The target is the flagellar motor switch protein FliG.

Target sequence: MAEIFNNFDRQTESRFVAALEERNRESAERIRALMFVFEDLNKLDPGGVQTLLRAVEKDQLALALKGSSDALRDMFMSNMSERAAKIMRDDMDSMGPVRLKDVDTAQMAMVQVAKDLAAKGEIMLAGQGGDDELIY

Starting nanobody, numbered sequentially along the chain: EVQLVESGGGLVQPGGSLRLSCAASDYTFSRYDMGWYRQAPGKGREFVAAISSGGNTDYADSVKGRFTISRDNSKNTVYLQMNSLRAEDTAVYYCAASKWLLEPPDYWGQGTQVTVSS

All structures and binding outcomes here are computed predictions, not measurements.

## Candidate 1: Leu101→Ile

In the binder's CDR3, Leu101 rests against the target's Ala84 and Ile87. Swapping it for Ile gives no real predicted change from the template, meaning the best design so far, so the starting sequence stays.

Ile101 finds no steady partner, and binder Glu103 and Asp106 lose their bonds to target Arg54. These contacts seem dispensable here.

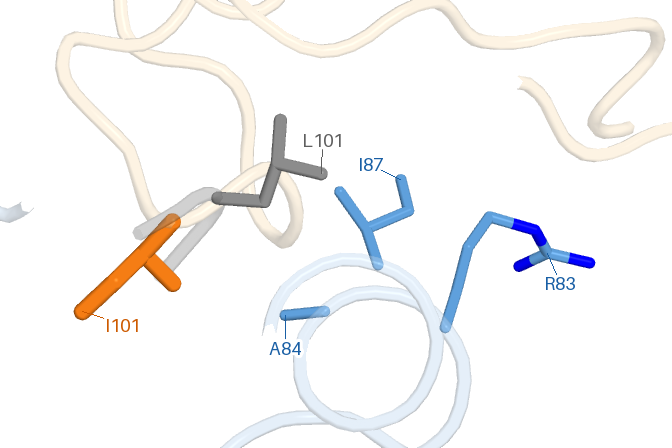
Leu101→Ile, with the old side chain in gray, the new one in orange, and target Arg83, Ala84 and Ile87 in blue. Dashes in these pictures mark polar contacts in a single prediction; only those that persist from model to model count as bonds in the text.

## Candidate 2: Asn56→Arg, Asp106→Ser

Asn56 in CDR2 lies against target Asp90 and hydrogen-bonds to Asp91, while Asp106 in CDR3 pairs with target Arg54. With these swaps, the predicted hold loosens sharply, and both are dropped.

No reliable pose emerges. Since Asp106 loses its salt bridge harmlessly in candidate 1, the bulky Arg56 is the likelier culprit, though neither swap is tested alone.

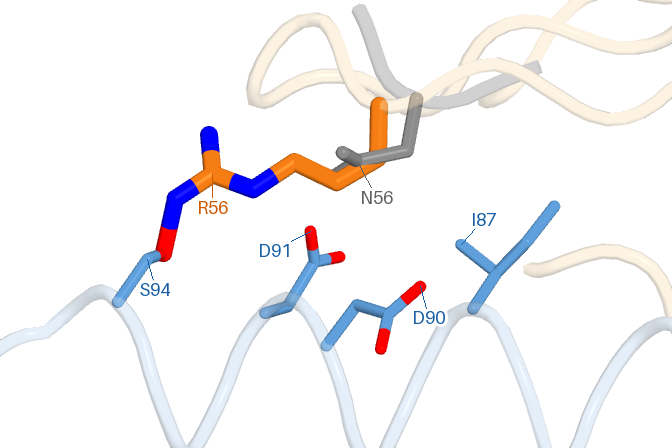
Asn56→Arg near target Ile87, Asp90, Asp91 and Ser94.

## Candidate 3: Gly54→His, Glu103→Asp

Gly54 in CDR2 has no steady contact. Binder Glu103 forms a salt bridge with target Arg83 and a backbone hydrogen bond to Arg54. Predicted affinity rises greatly, and this becomes the template.

His54 hydrogen-bonds to target Asp59 and leans on Asp91. The shorter Asp103 bonds to target Ser81, including its backbone, and touches Ala84, while binder Asp106 loses its salt bridge. Giving CDR2 a new foothold plausibly helps, but either swap could be responsible.

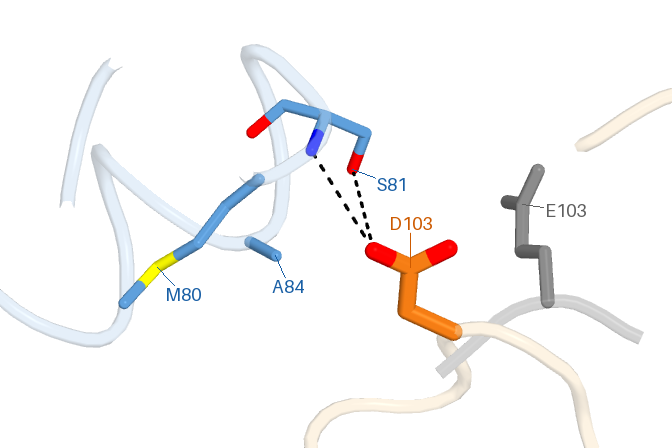
Glu103→Asp near target Met80, Ser81 and Ala84, with the old binder laid onto the new pose.

## Candidate 4: Asp33→Trp, Thr57→Tyr

Asp33 in CDR1 forms a salt bridge with target Lys58, despite sitting near the like-charged Asp91. The backbone of Thr57 in CDR2 bonds to target Lys86. The pair is a large predicted regression from the template and is discarded.

Trp33 contacts target Lys58, Ala84, Ile87 and Met88, while Tyr57 only grazes Lys86. Binder Ser53 and Asn56 also lose hydrogen bonds. The added nonpolar contact apparently cannot make up for the disturbed polar network.

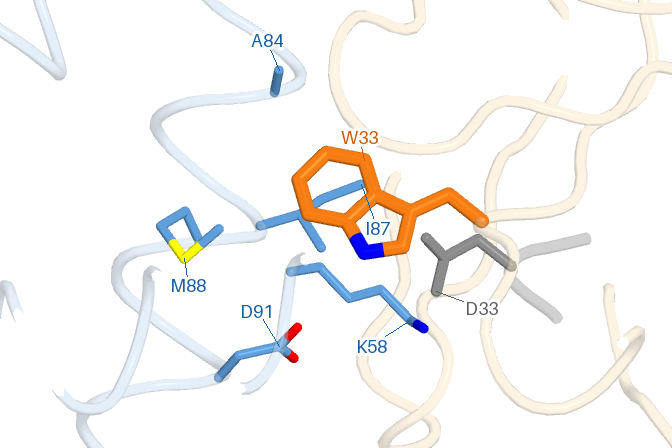
Asp33→Trp among target Lys58, Ala84, Ile87, Met88 and Asp91.

## Candidate 5: Asp58→Tyr, Trp100→Tyr, Asp103→Asn

Binder Asp58 rests on target Lys86 and Ile87, Trp100 covers target Leu53, Lys58 and Leu61, and Asp103 engages target Ser81 and Ala84. With these swaps, the modelled hold loosens, so the template stands.

Tyr58 keeps its neighbors and adds a hydrogen bond to target Asp90. However, Tyr100 shifts to target Arg54, and Asn103 hardly reaches Ser81. Weaker CDR3 anchoring is one possible cause, although binder His54 and Asn56 lose hydrogen bonds too.

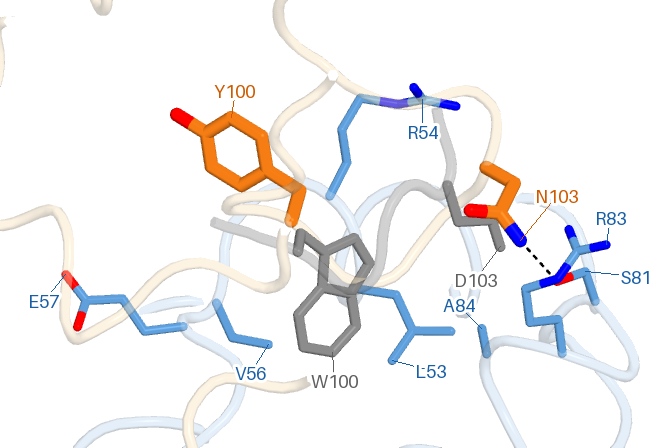
Trp100→Tyr and Asp103→Asn, with target residues including Leu53, Arg54, Ser81 and Arg83.

## Candidate 6: Ser52→Trp, Asn56→His

Both CDR2 residues hydrogen-bond to target Asp91, and Asn56 also bonds to target Ser94 and the Asp90 backbone. Computed affinity falls far below the template's, and neither swap is kept.

The binder can no longer be placed with confidence. Rings probably fit poorly where small polar side chains meet the target helix at close range.

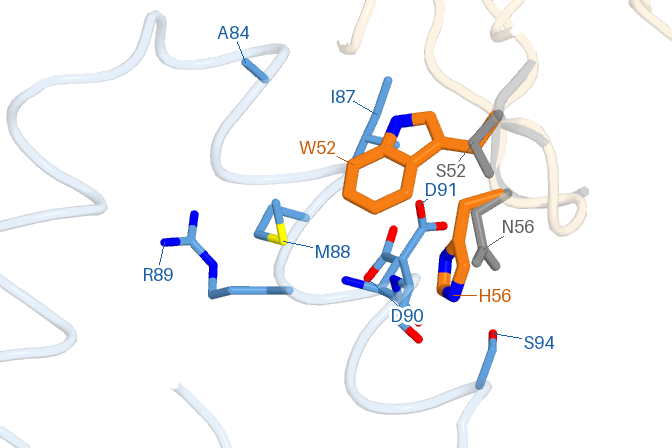
Ser52→Trp and Asn56→His laid onto the earlier pose, near target Ile87, Asp90, Asp91 and Ser94.

## Candidate 7: Ser53→Glu, Lys99→Asp

Ser53 in CDR2 hydrogen-bonds to target Lys58, which Lys99 in CDR3 only brushes. The prediction is a regression, leaving the template in place.

Glu53 gains a salt bridge to target Lys58 but also sits near Asp59. Asp99 remains marginal, and binder Asp58 slips off target Ile87. Repulsion may outweigh the new bridge, because this target lysine has acidic neighbors on both sides.

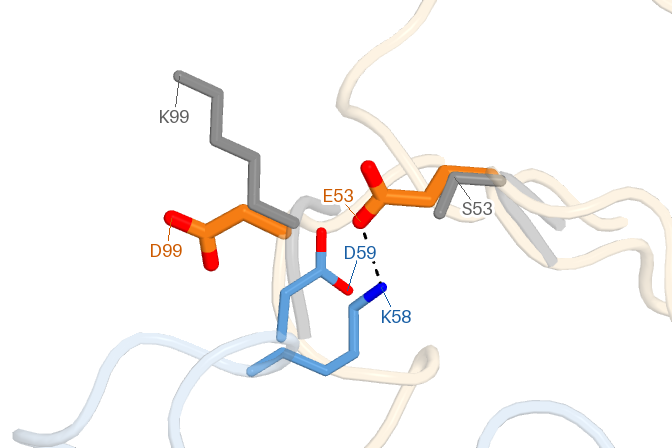
Ser53→Glu and Lys99→Asp with target Lys58 and Asp59.

## Candidate 8: Trp100→Arg

Trp100 in CDR3 lies across target Leu53, Lys58 and Leu61. With Arg there, the predicted hold tightens, giving a new template.

Arg100 hydrogen-bonds to the backbone of target Arg54 and rests on Ala55. Binder Lys99 now pairs backbone to backbone with target Lys58, and Leu101 trades target Ile87 for Met80. A flexible hydrogen-bond donor seems to seat the loop better, even though binder Ser53 and His54 give up hydrogen bonds.

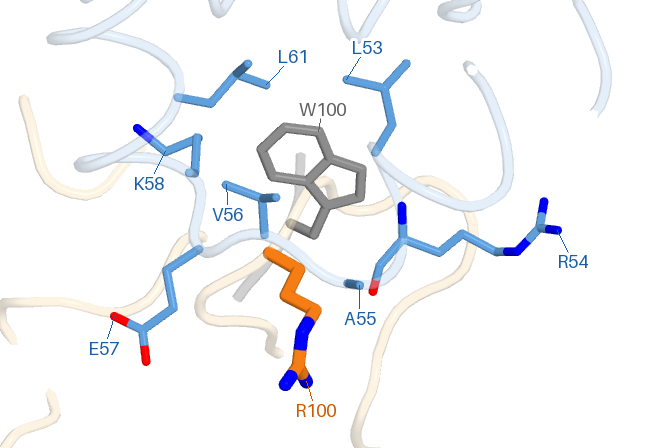
Trp100→Arg beside target Leu53, Arg54, Ala55, Lys58 and Leu61.

## Candidate 9: Asp58→Glu

Asp58 in CDR2 sits against target Arg83, Lys86 and Ile87. With Glu, expected affinity roughly matches the template's, so the swap is not carried forward.

Glu58 keeps that packing and adds a salt bridge to target Lys86, but binder Thr57 loses its backbone bond to the same lysine. The exchange probably cancels out.

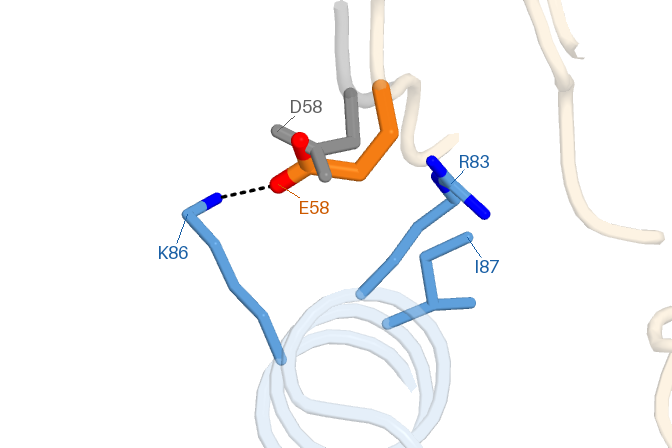
Asp58→Glu with target Arg83, Lys86 and Ile87.

## Candidate 10: Leu101→Tyr, Asp103→Glu

Binder Leu101 touches target Leu53, Lys58 and Met80, while Asp103 bonds to target Ser81 and pairs with Arg83. The swaps bring essentially no predicted change, and the template is retained.

Tyr101 spreads over target Lys58, Met80, Ile87 and Met88 and hydrogen-bonds to Asp91. Glu103 keeps the salt bridge but lets go of Ser81. Gains and losses may balance; a broader footprint is not automatically a better one.

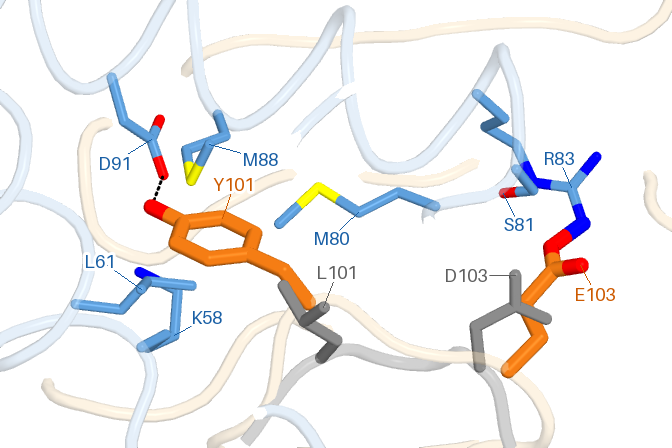
Leu101→Tyr and Asp103→Glu, with target residues including Lys58, Met80, Arg83 and Asp91.

## Candidate 11: Ala50→Ser

Ala50 in CDR2 just reaches target Ile87. With Ser, the modelled hold is about the same, and the template keeps Ala.

Ser50 makes equally slight contact, so its hydroxyl likely has nothing to offer this nonpolar neighbor.

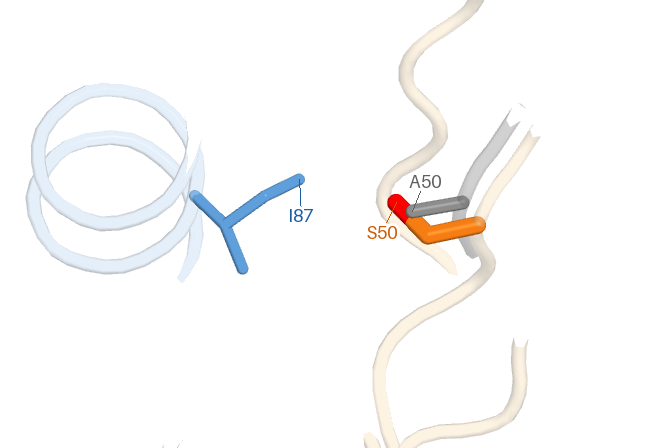
Ala50→Ser near target Ile87.

## Candidate 12: Asp33→Glu, Ala50→Ile, Leu102→Glu

Binder Asp33 pairs with target Lys58, Ala50 skims target Ile87, and Leu102 has no steady partner. Predicted affinity is about level with the template, which again stays.

Glu33 preserves the salt bridge without crowding target Asp91, Ile50 settles against target Arg83 and Ile87, and Glu102 grazes target Arg54. Meanwhile, binder Arg100 and Asp103 lose their hydrogen bonds, which may offset any benefit.

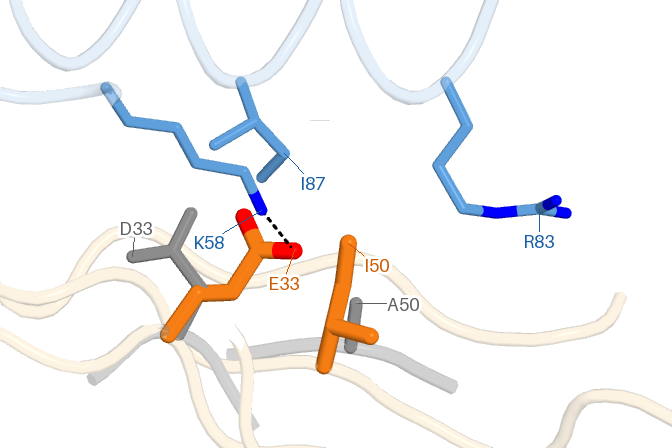
Asp33→Glu and Ala50→Ile with target Lys58, Arg83 and Ile87.

## Candidate 13: His54→Asp, Asp103→Arg

Binder His54 leans on target Asp91, and Asp103 engages target Ser81 and Arg83. This is a severe predicted regression, and both swaps are rejected.

There is no trustworthy pose to inspect. In the template's geometry, though, each swap would bring like charges together: Asp54 by target Asp91, and Arg103 by target Arg83. Either could be damaging.

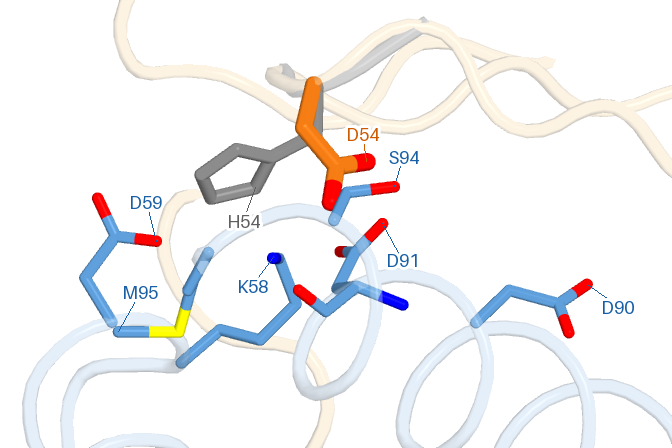
His54→Asp laid onto the earlier pose, near target Lys58, Asp59, Asp90 and Asp91.

## Candidate 14: Asp58→Leu, Leu101→Ile, Asp103→Glu

Binder Asp58 contacts target Arg83, Lys86 and Ile87; Leu101 contacts target Leu53, Lys58 and Met80; and Asp103 bonds to target Ser81 and Arg83. With all three swaps, the predicted hold tightens, and this becomes the template.

Leu58 lies on target Arg83 and Ile87, and Ile101 on target Leu53 and Met80. Glu103 keeps the polar contacts and also packs along Arg83. Binder Ser53 and His54 regain their hydrogen bonds, while Thr57 loses its own.

Leucine plausibly suits the nonpolar surface of Ile87 and the arginine's stem. The other swaps appear earlier in neutral candidates, but in different backgrounds, so the credit belongs to the combination.

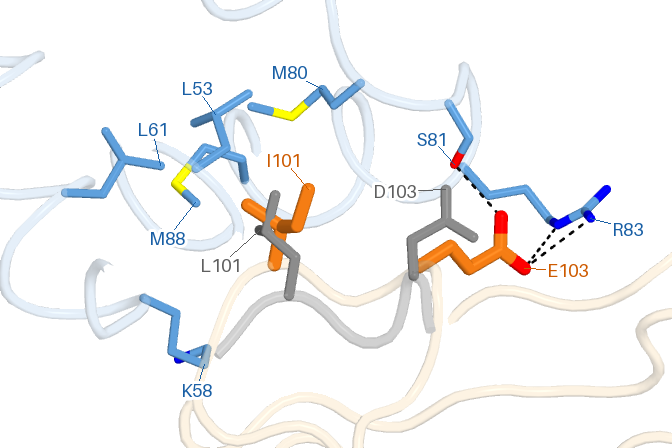
Leu101→Ile and Asp103→Glu, with target residues including Leu53, Met80, Ser81 and Arg83.

## Candidate 15: Ser52→Ile, Asn56→Asp

Binder Ser52 hydrogen-bonds to target Asp91, and Asn56 to target Asp91, Ser94 and the Asp90 backbone. Computed affinity drops steeply, so the template is unchanged.

Ile52 touches target Ile87 instead, and Asp56 puts a negative charge beside target Asp90. Binder Ser53 and His54 lose hydrogen bonds as well. Asp is nearly the size of Asn, so lost donors and repulsion are likelier problems at that position than bulk.

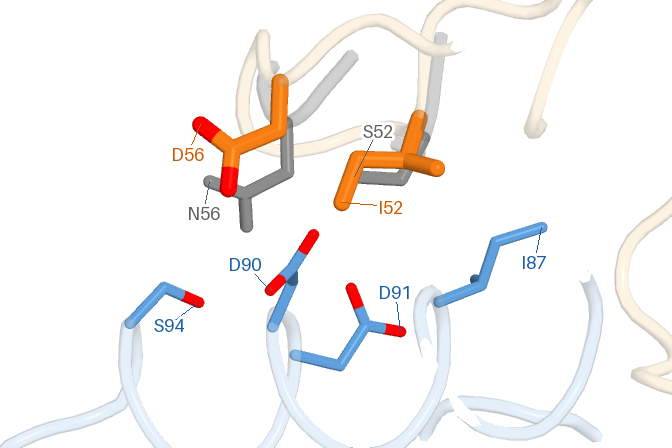
Ser52→Ile and Asn56→Asp with target Ile87, Asp90, Asp91 and Ser94.

## The resulting design

Candidate 14 is the best overall, with a confidently modelled interface and far better predicted binding than the start. It carries Gly54→His, Asp58→Leu, Trp100→Arg and Leu101→Ile, with position 103 back at its original Glu.

Final sequence: EVQLVESGGGLVQPGGSLRLSCAASDYTFSRYDMGWYRQAPGKGREFVAAISSHGNTLYADSVKGRFTISRDNSKNTVYLQMNSLRAEDTAVYYCAASKRILEPPDYWGQGTQVTVSS

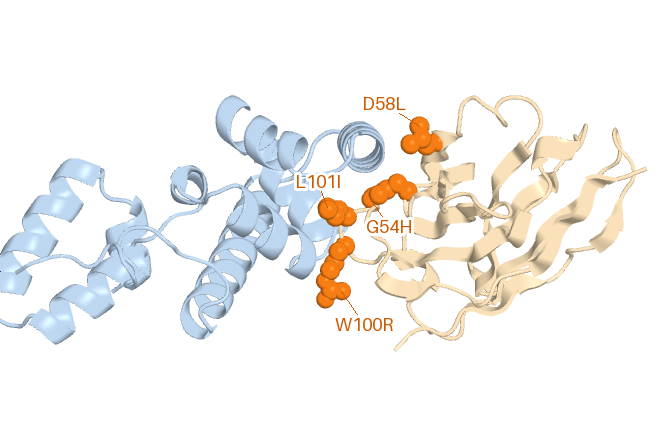
The final complex, with the target in pale blue, the binder in pale orange, and side chains that differ from the start as orange spheres.

## What FliG wants from a binder

The predictions favor compact hydrogen-bond donors facing the target's Asp90, Asp91 and Ser94, supplied by binder Ser52 and Asn56. Nearby, they favor an acid at binder position 33 and a neutral Ser53 for target Lys58, with His54 reaching target Asp59.

In CDR3, Arg100 against the target's Arg54 backbone is the only improvement traced to a single swap. An acid at 103, Asp or Glu, suits target Ser81 and Arg83. Position 101 accepts Leu, Ile or Tyr, and the best design puts Ile101 on target Leu53 and Met80, and Leu58 from CDR2 on target Arg83 and Ile87. Binder positions 50 and 102 look tolerant.

The warnings all come from combined swaps, so they are less certain individually. The predictions disfavor bulky side chains at binder positions 33, 52 and 56, new acids at 53, 54, 56 or 99, and removing or reversing the charge at 103. Extra packing or a new salt bridge tends not to pay when it displaces the hydrogen bonds already there.